The starting design was a 65-residue minibinder, three strands followed by an acidic loop and a helix, modelled against a CBS domain-containing protein from Myxococcia.

Target sequence: MTKAPHTIGADQPLREAERRMHEFRVRHLPVLAGGRLVGLLSDRDIALVASLPNVDVESLKVSDAMSQDPYAVTSNAPLDEVAETMARHRYGSAVVVDGGEVKGVFTTTDALRALAEYIRRYAS

Starting design: HFKLRARKTDDGDRLILEMFDEDDEDEPLQRVEIDDDDDDDFDDDELDQIFDFLEKAVDFLRSLQ

Backbone model:
Amino acid sequence: MTKAPHTIGADQPLREAERRMHEFRVRHLPVLAGGRLVGLLSDRDIALVASLPNVDVESLKVSDAMSQDPYAVTSNAPLDEVAETMARHRYGSAVVVDGGEVKGVFTTTDALRALAEYIRRYAS
Amino acid sequence: HFKLRARKTDDGDRLILEMFDEDDEDEPLQRVEIDDDDDDDFDDDELDQIFDFLEKAVDFLRSLQ
């Protein structure tokens, strides 16, 4: 699981989200409004809107580019279910939410790390 | 069925996961390599390989139950 909740506000400029992704070396930011999870923004979401004709990227907010229905899981979600869902739907990440509070982001890299742990523990 | 192996590189900085045919442990069917400490910046082709690996590895995960 990616630790530390590097998040962004829905009404913040899209350029600020891009800067945070670079600074913190993350590809996804959970999007908050009033402390609630309202979306997920990815570097691909930014690239998509930047590719649109006649779009001034400098004028966009996070909410203009974000995905509104992120794949959310609890911290105790079974790994096989999360991995299958991510692979089937090609989700690059899941937002970890416990008790309505964003705890972090679970990426494909995190899924592979968890799989490696199971392999070393149970397959050897 | 598949056999799965996980190991670290000699310097310990990266993880390697490999999938083998039951009858051929000399050459993996699939291999993924990730940074152990940080999120990797995977391109689309690498992500496709990761998703395919994960989908196939689900059977292994379920066999642990």

The structures here are predicted, and every effect on binding is a computed judgement of the modelled interface, with nothing measured.

The binder's strands and helix closed around the target helix that begins at T108. From the strands, L4, A6, L15, L17, V32 and I34 covered target T109, L112, R113, L115, A116, I119 and R120. The binder helix laid I50, F51, F53, L54, A57, V58, L61 and L64 along that target helix and a neighbouring stretch from L79 to Y91.

Polar contacts edged this core. The backbone of binder D35, D36 and D38 hydrogen-bonded to target R113. Binder D41, D44 and D48 formed salt bridges with target R27, R44 and R90 respectively, and binder R62 paired with target D80 and E84.

Each trial made one or more swaps in the binder and was compared with the incumbent, the best design up to that point.

## Trial 1: strand 1

With A6V, computed binding went down. Valine met the same target residues as alanine, A116, I119 and R120, and binder F53 picked up target L112. The contacts do not explain the loss, though a branched side chain may sit less comfortably where the strand runs close to the target helix.

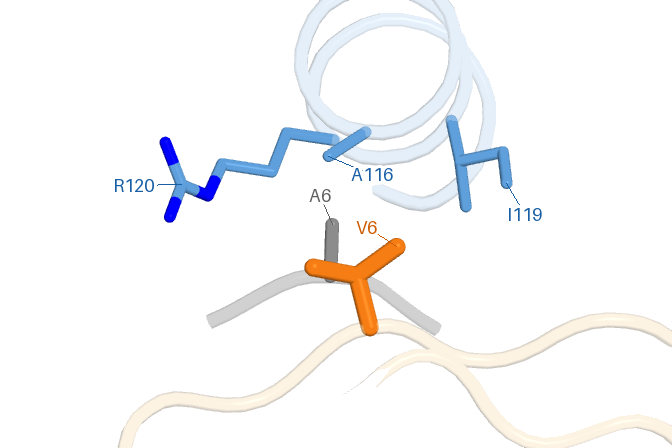
A6V beside target A116, I119 and R120, with the old side chain gray, the new one orange and the target's residues blue. Dashes in these pictures mark polar contacts in a single prediction; the text follows the consensus of the predictions, so the two can differ.

## Trial 2: strand 1 and the loop

A6K+D39E came out far behind in the prediction. Lysine held none of alanine's contacts, and glutamate only grazed target H28 and T107, where aspartate had hydrogen-bonded to T107. Binder L17 and V32 also lost target L115 and L112. A long cation beside target R120 may have unsettled the strands, but either swap could have contributed.

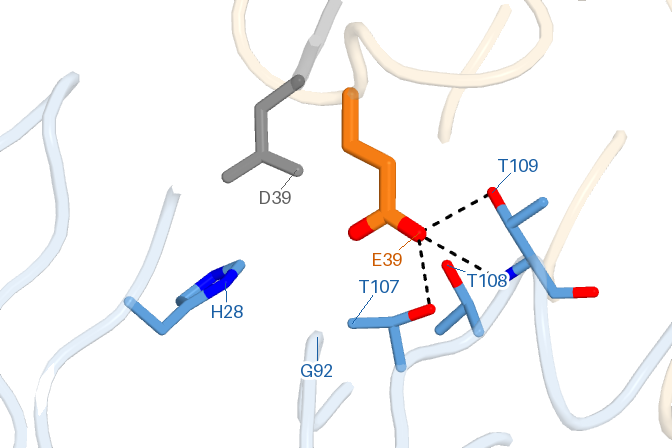
D39E near target H28, G92, T107, T108 and T109, with the old binder laid onto the new pose.

## Trial 3: strand 1, loop and helix

Computed binding fell with A6F+D40K+F60Y. Phenylalanine at 6 kept target A116 and R120 but lost I119, which the new tyrosine at 60 now rested against. Position 40 stayed peripheral, near target R27. Binder L17 and V32 again lost their contacts with target L115 and L112, consistent with bulk at 6 displacing the strands, although that swap was not isolated.

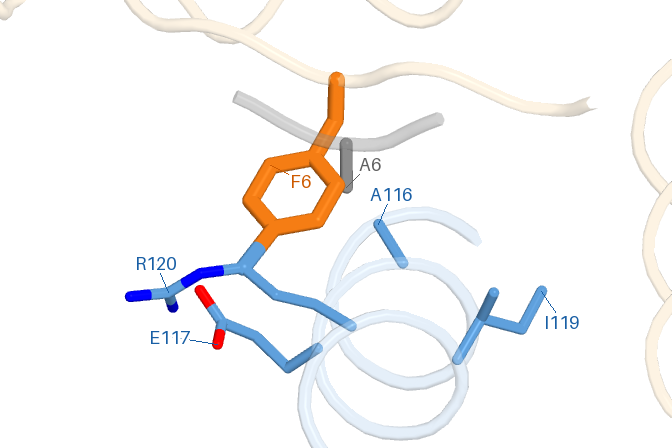
A6F with target A116, E117, I119 and R120.

## Trial 4: strands and helix

K8T+I34S+F60Y sent computed binding sharply down. Positions 8 and 60 were marginal before and after. Binder I34, however, had nestled against target T109, L112 and R113, and serine merely brushed T109 and L112. The loop's hydrogen bonds from D38 to target R113 and from D39 to target T107 also disappeared. Losing nonpolar bulk at 34 is the likeliest cause.

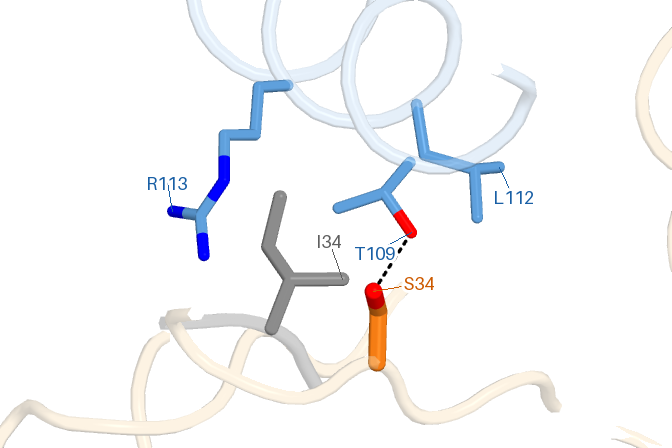
I34S with target T109, L112 and R113.

## Trial 5: strand 2

L17I finished about level in the prediction, and the incumbent stayed. Isoleucine covered target L112, L115 and A116 just as leucine had. Binder F53 shifted from target L115 to L112, and binder I50 lost target T108. This nonpolar patch apparently accepted either shape of an equally sized side chain.

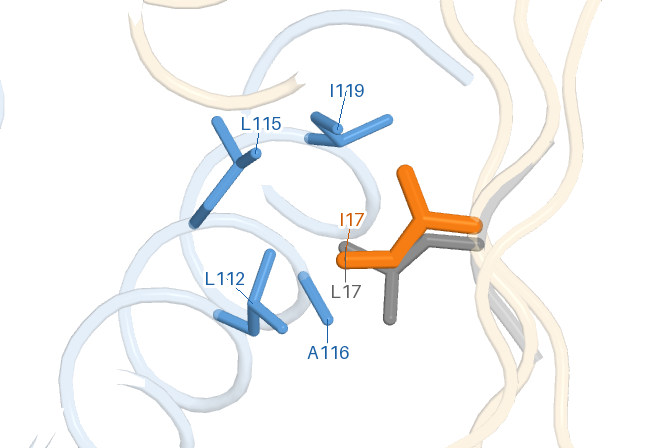
L17I with target L112, L115, A116 and I119.

## Trial 6: loop and helix

D36Y+D39Y+F51D came out behind in the prediction. Binder F51 had spanned target M86, A87, R90, Y91 and T108. Aspartate kept A87 and R90 and formed a salt bridge with the latter, but gave up the rest. Tyrosine at 36 retained the backbone bond to target R113, while tyrosine at 39 left target T107 for R25. The new ion pair probably could not repay the lost aromatic packing, though the loop swaps cloud that reading.

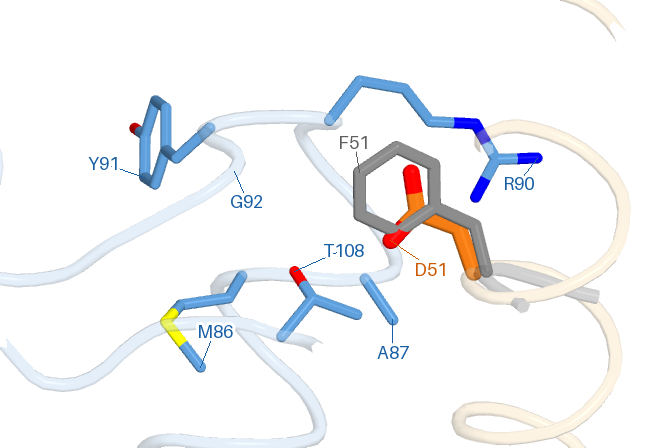
F51D with target M86, A87, R90, Y91, G92 and T108.

## Trial 7: strand 3 and the C-terminus

Under I34V+Q65D, computed binding went down. Valine still reached target T109 and L112 but no longer R113. Binder Q65 had lightly touched target D80, and aspartate there made no lasting contact. Both a shorter side chain at 34 and an acid placed near an acid are plausible costs.

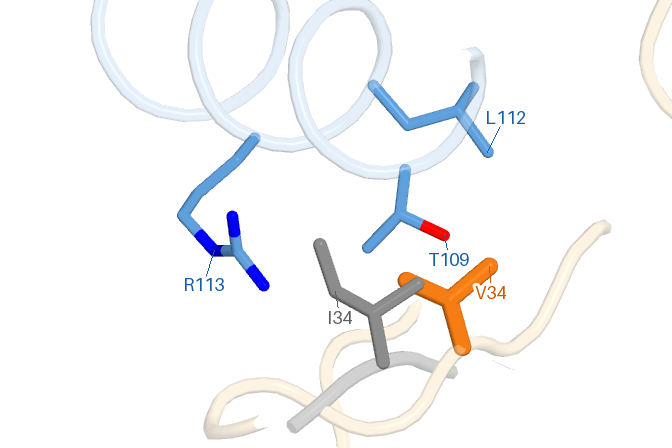
I34V with target T109, L112 and R113.

## Trial 8: charges on the loop and helix

D41R+D48E came out ahead in the prediction and became the incumbent. Binder D41 had paired with target R27. Arginine instead formed a salt bridge with target D43 while lying against R27, despite their shared charge. Glutamate at 48 preserved the bridge to target R90. Arginine's reach may suit this patch of mixed charge, but the longer acid at 48 could also have helped.

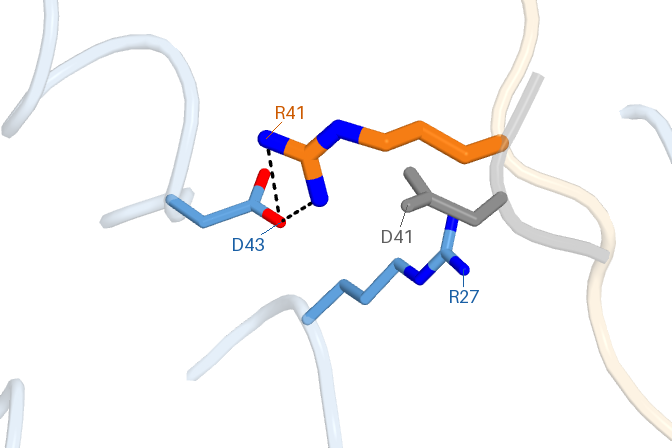
D41R with target R27 and D43.

## Trial 9: loop and helix

Computed binding dropped steeply with D37W+V58K. The variant could not be placed reliably on the target, so its contacts are unknown. In the incumbent, binder D37 only skimmed target R113, whereas binder V58 sat against target A83 and E84. Lysine may have been too long for that spot despite the nearby acids, or tryptophan may have disturbed the loop.

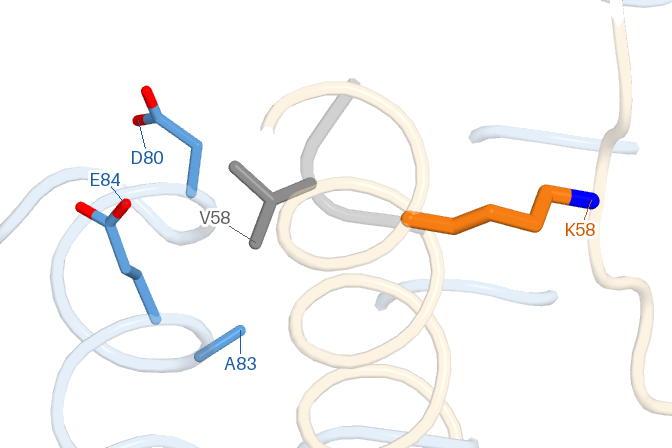
V58K near target D80, A83 and E84, with the variant laid onto the earlier design's pose.

## Trial 10: N-terminus, loop and helix

H1S+D38M+L47M raised computed binding, and all three swaps were carried forward. Position 1 stayed out of the interface. At 38, methionine gave up a backbone bond to target R113 and lightly touched target R25. At 47, leucine had only grazed target R44 and T108, whereas methionine settled onto T108. Binder F51 added target G92, and binder L54 added T108. Fuller packing around T108 is a reasonable explanation, though no swap was tested alone.

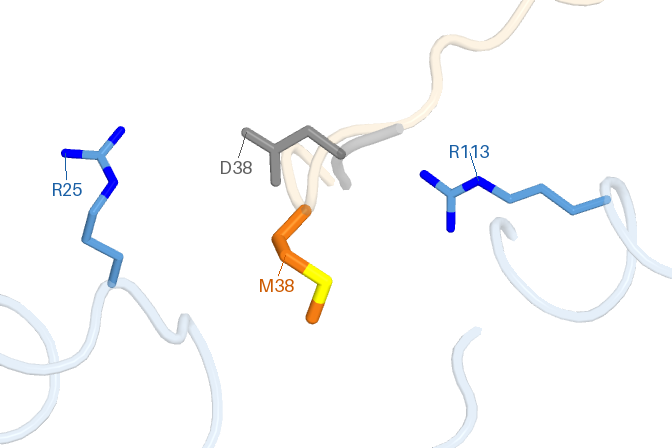
D38M with target R25 and R113.

## Trial 11: the loop

With D36V, computed binding went up, giving a new incumbent. The hydrogen bond to target R113 persisted, as it used the binder's backbone and needed no acidic side chain. The only new contact lay elsewhere, between binder E55 and target A87, so the contacts say little about the gain. Valine may have steadied the loop or eased its crowding of negative charge.

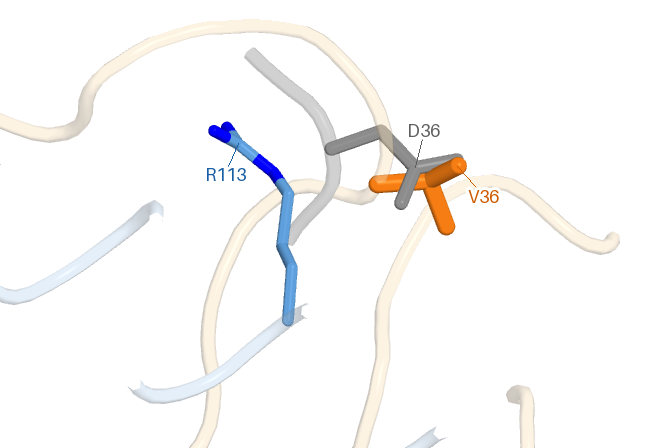
D36V with target R113.

## Trial 12: late in the helix

L61W came out far behind in the prediction. Tryptophan retained leucine's contacts with target L79, D80, L115 and Y118 and added A83 and A114. But neighbouring binder F60, which in the incumbent was well seated, lost target L115, Y118 and A123. The large ring probably wedged this end of the helix out of position, so touching more of the target did not mean fitting it better.

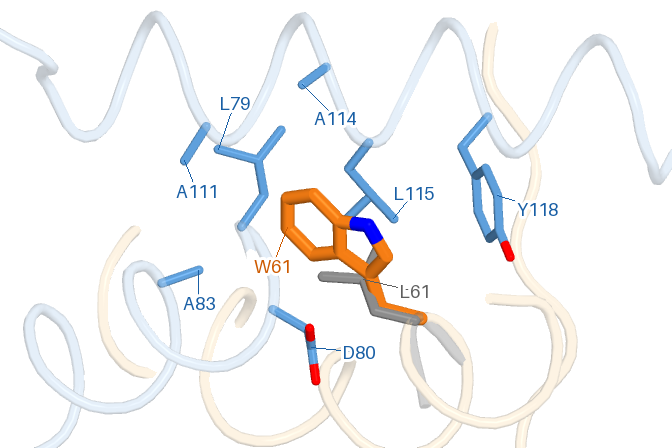
L61W with target L79, D80, A83, A111, A114, L115 and Y118.

## Trial 13: strand 3, loop and helix

I34V+D37P+M47Q lowered computed binding by a wide margin. Valine at 34 held none of isoleucine's contacts with target T109, L112 and R113. Proline lost the backbone bond that binder D37 had been making to R113, and glutamine at 47 only brushed target T108. The bridge from binder R41 to target D43 also broke. Valine had stayed in contact in trial 7, so the other swaps, perhaps proline's rigid backbone especially, likely added to the disruption.

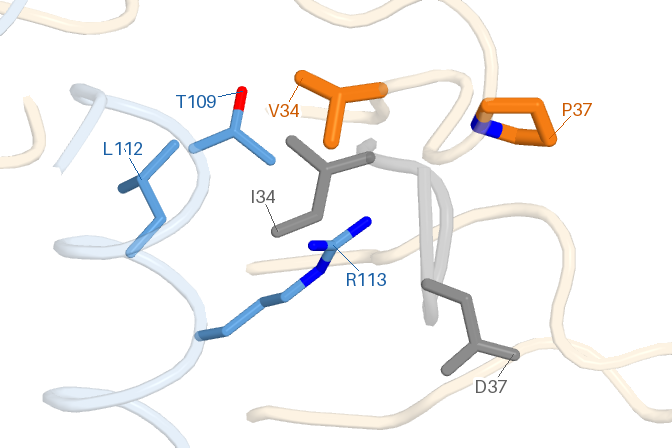
I34V and D37P with target T109, L112 and R113.

## Trial 14: late in the helix

For F60R, computed binding went far down. Phenylalanine had lain across target L115, Y118, I119 and A123, and arginine found no stable partner. Binder L17 and F53 also came away from target L115. This single swap suggests that the largely nonpolar end of the target helix is poorly served by a charged side chain.

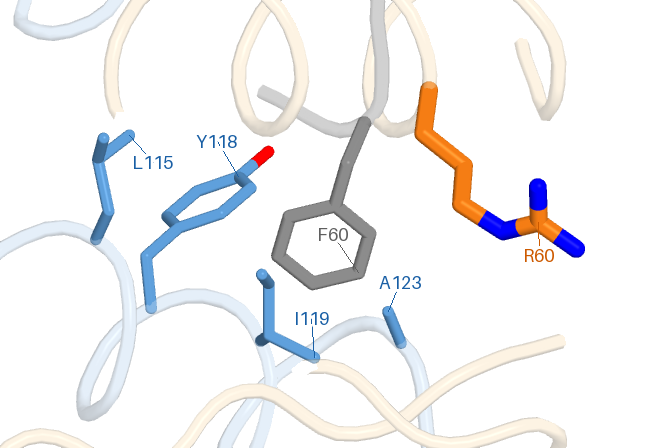
F60R with target L115, Y118, I119 and A123.

## Trial 15: strand 1 and the helix

L4I+F51V fell far behind in the prediction. No dependable binding position emerged, leaving only the old contacts to reason from. Binder L4 had touched target I119, while binder F51 had filled the site formed by target M86, A87, R90, Y91, G92 and T108. Shrinking that ring to valine seems the more damaging change, though this trial could not separate the two.

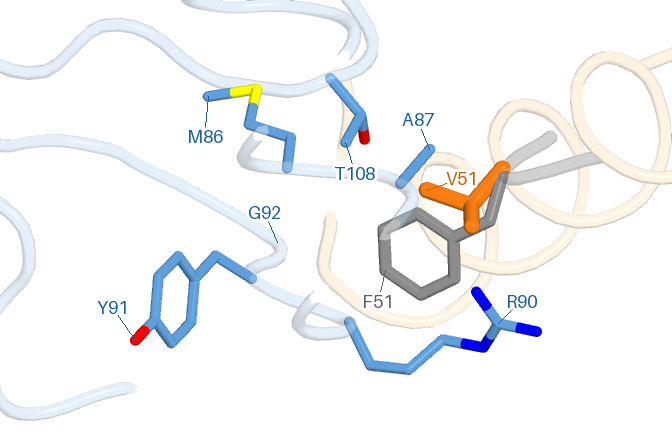
F51V near target M86, A87, R90, Y91, G92 and T108, with the variant laid onto the earlier design's pose.

## Trial 16: loop and helix

Computed binding sank markedly with R41E+I50F. Glutamate exchanged arginine's bridge to target D43 for one to target R27, the partner used in the starting design. Phenylalanine at 50 kept target L112 but lost T108, and binder L54 lost both. The ring may have crowded the core, and the return to an acid at 41 may have cost something too.

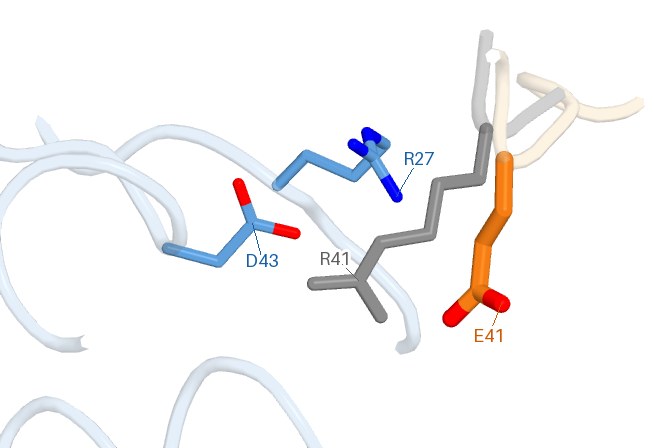
R41E with target R27 and D43.

## Trial 17: strand 1 and the helix

L4R+L61A left the design far behind in the prediction. Arginine at 4 lost target I119. Alanine at 61 reached only target Y118, abandoning L79, D80 and L115. Binder A6, L17 and I34 each shed a contact as well. Read alongside L61W, this suggests a pocket sized for leucine, although the charge at 4 may share the blame.

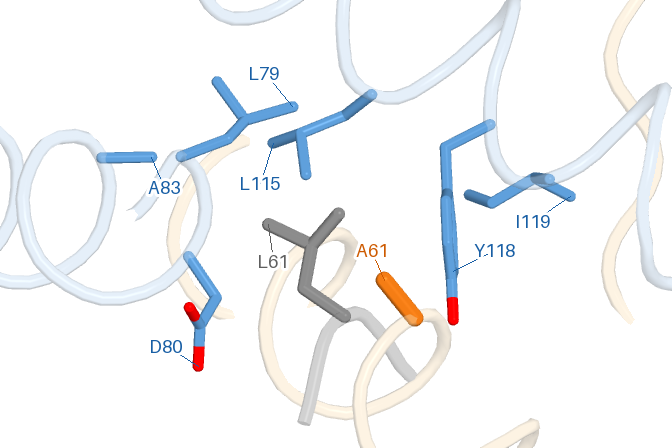
L61A with target L79, D80, A83, L115, Y118 and I119.

## Trial 18: strand 1 and the helix

With L4V+A6D+F51L, computed binding went down heavily. The binder shifted on the target, and leucine at 51 retained only target R90 from the ring's broad site. Aspartate at 6 traded target A116 and I119 for a salt bridge to R120, while valine at 4 now touched all three. Binder I34 and D35 lost their hold on target R113. The new contacts apparently did not compensate for the original fit, though no single swap can be blamed.

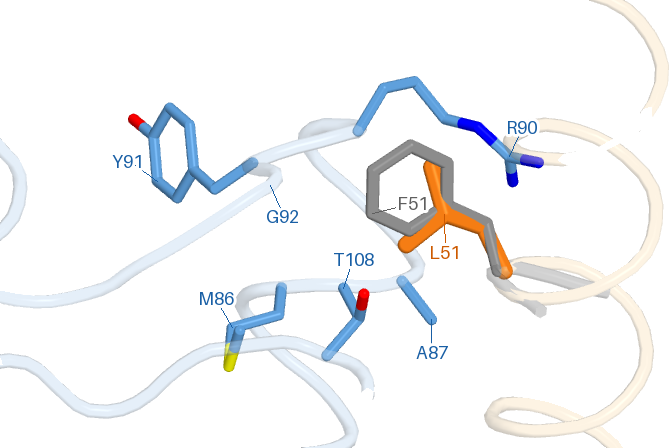
F51L with target M86, A87, R90, Y91, G92 and T108.

## The final design

The best design overall came from trial 11 and carried H1S+D36V+D38M+D41R+L47M+D48E. It came out far ahead of the start in the prediction, with a confidently modelled interface.

Final design: SFKLRARKTDDGDRLILEMFDEDDEDEPLQRVEIDVDMDDRFDDDEMEQIFDFLEKAVDFLRSLQ

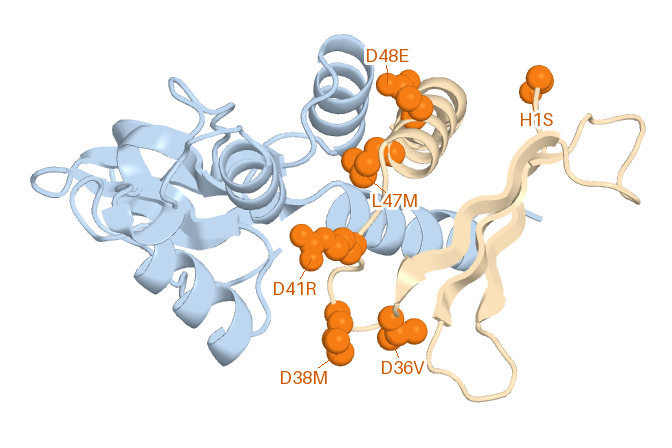
The whole final complex, with the target pale blue, the binder pale orange and the side chains that differ from the start as orange spheres.

## What the target wants

The predictions favored a closely fitted nonpolar grip on target L112, L115, A116 and I119. On the binder's strands, that meant a small residue at 6, leucine or isoleucine at 17, and isoleucine at 34. On its helix, they favored phenylalanine at 51 for the site around target M86 and Y91, phenylalanine at 60 beside target Y118, and leucine at 61, supported by I50, L54 and V58. The evidence was most direct at 6, 17, 60 and 61, where single swaps were tested.

The predicted gains came around that core. They favored valine over aspartate at binder 36, in a loop whose backbone still bonded to target R113. As parts of combinations, they also favored methionine at 38 and 47, arginine at 41 facing target D43, and glutamate at 48 facing target R90.

The predictions argued against enlarging binder positions 6 or 61 and against placing a charge at 60. Less directly, they disfavored shrinking 34, 51 or 61, enlarging 50, putting proline at 37, and exchanging nonpolar packing for a salt bridge.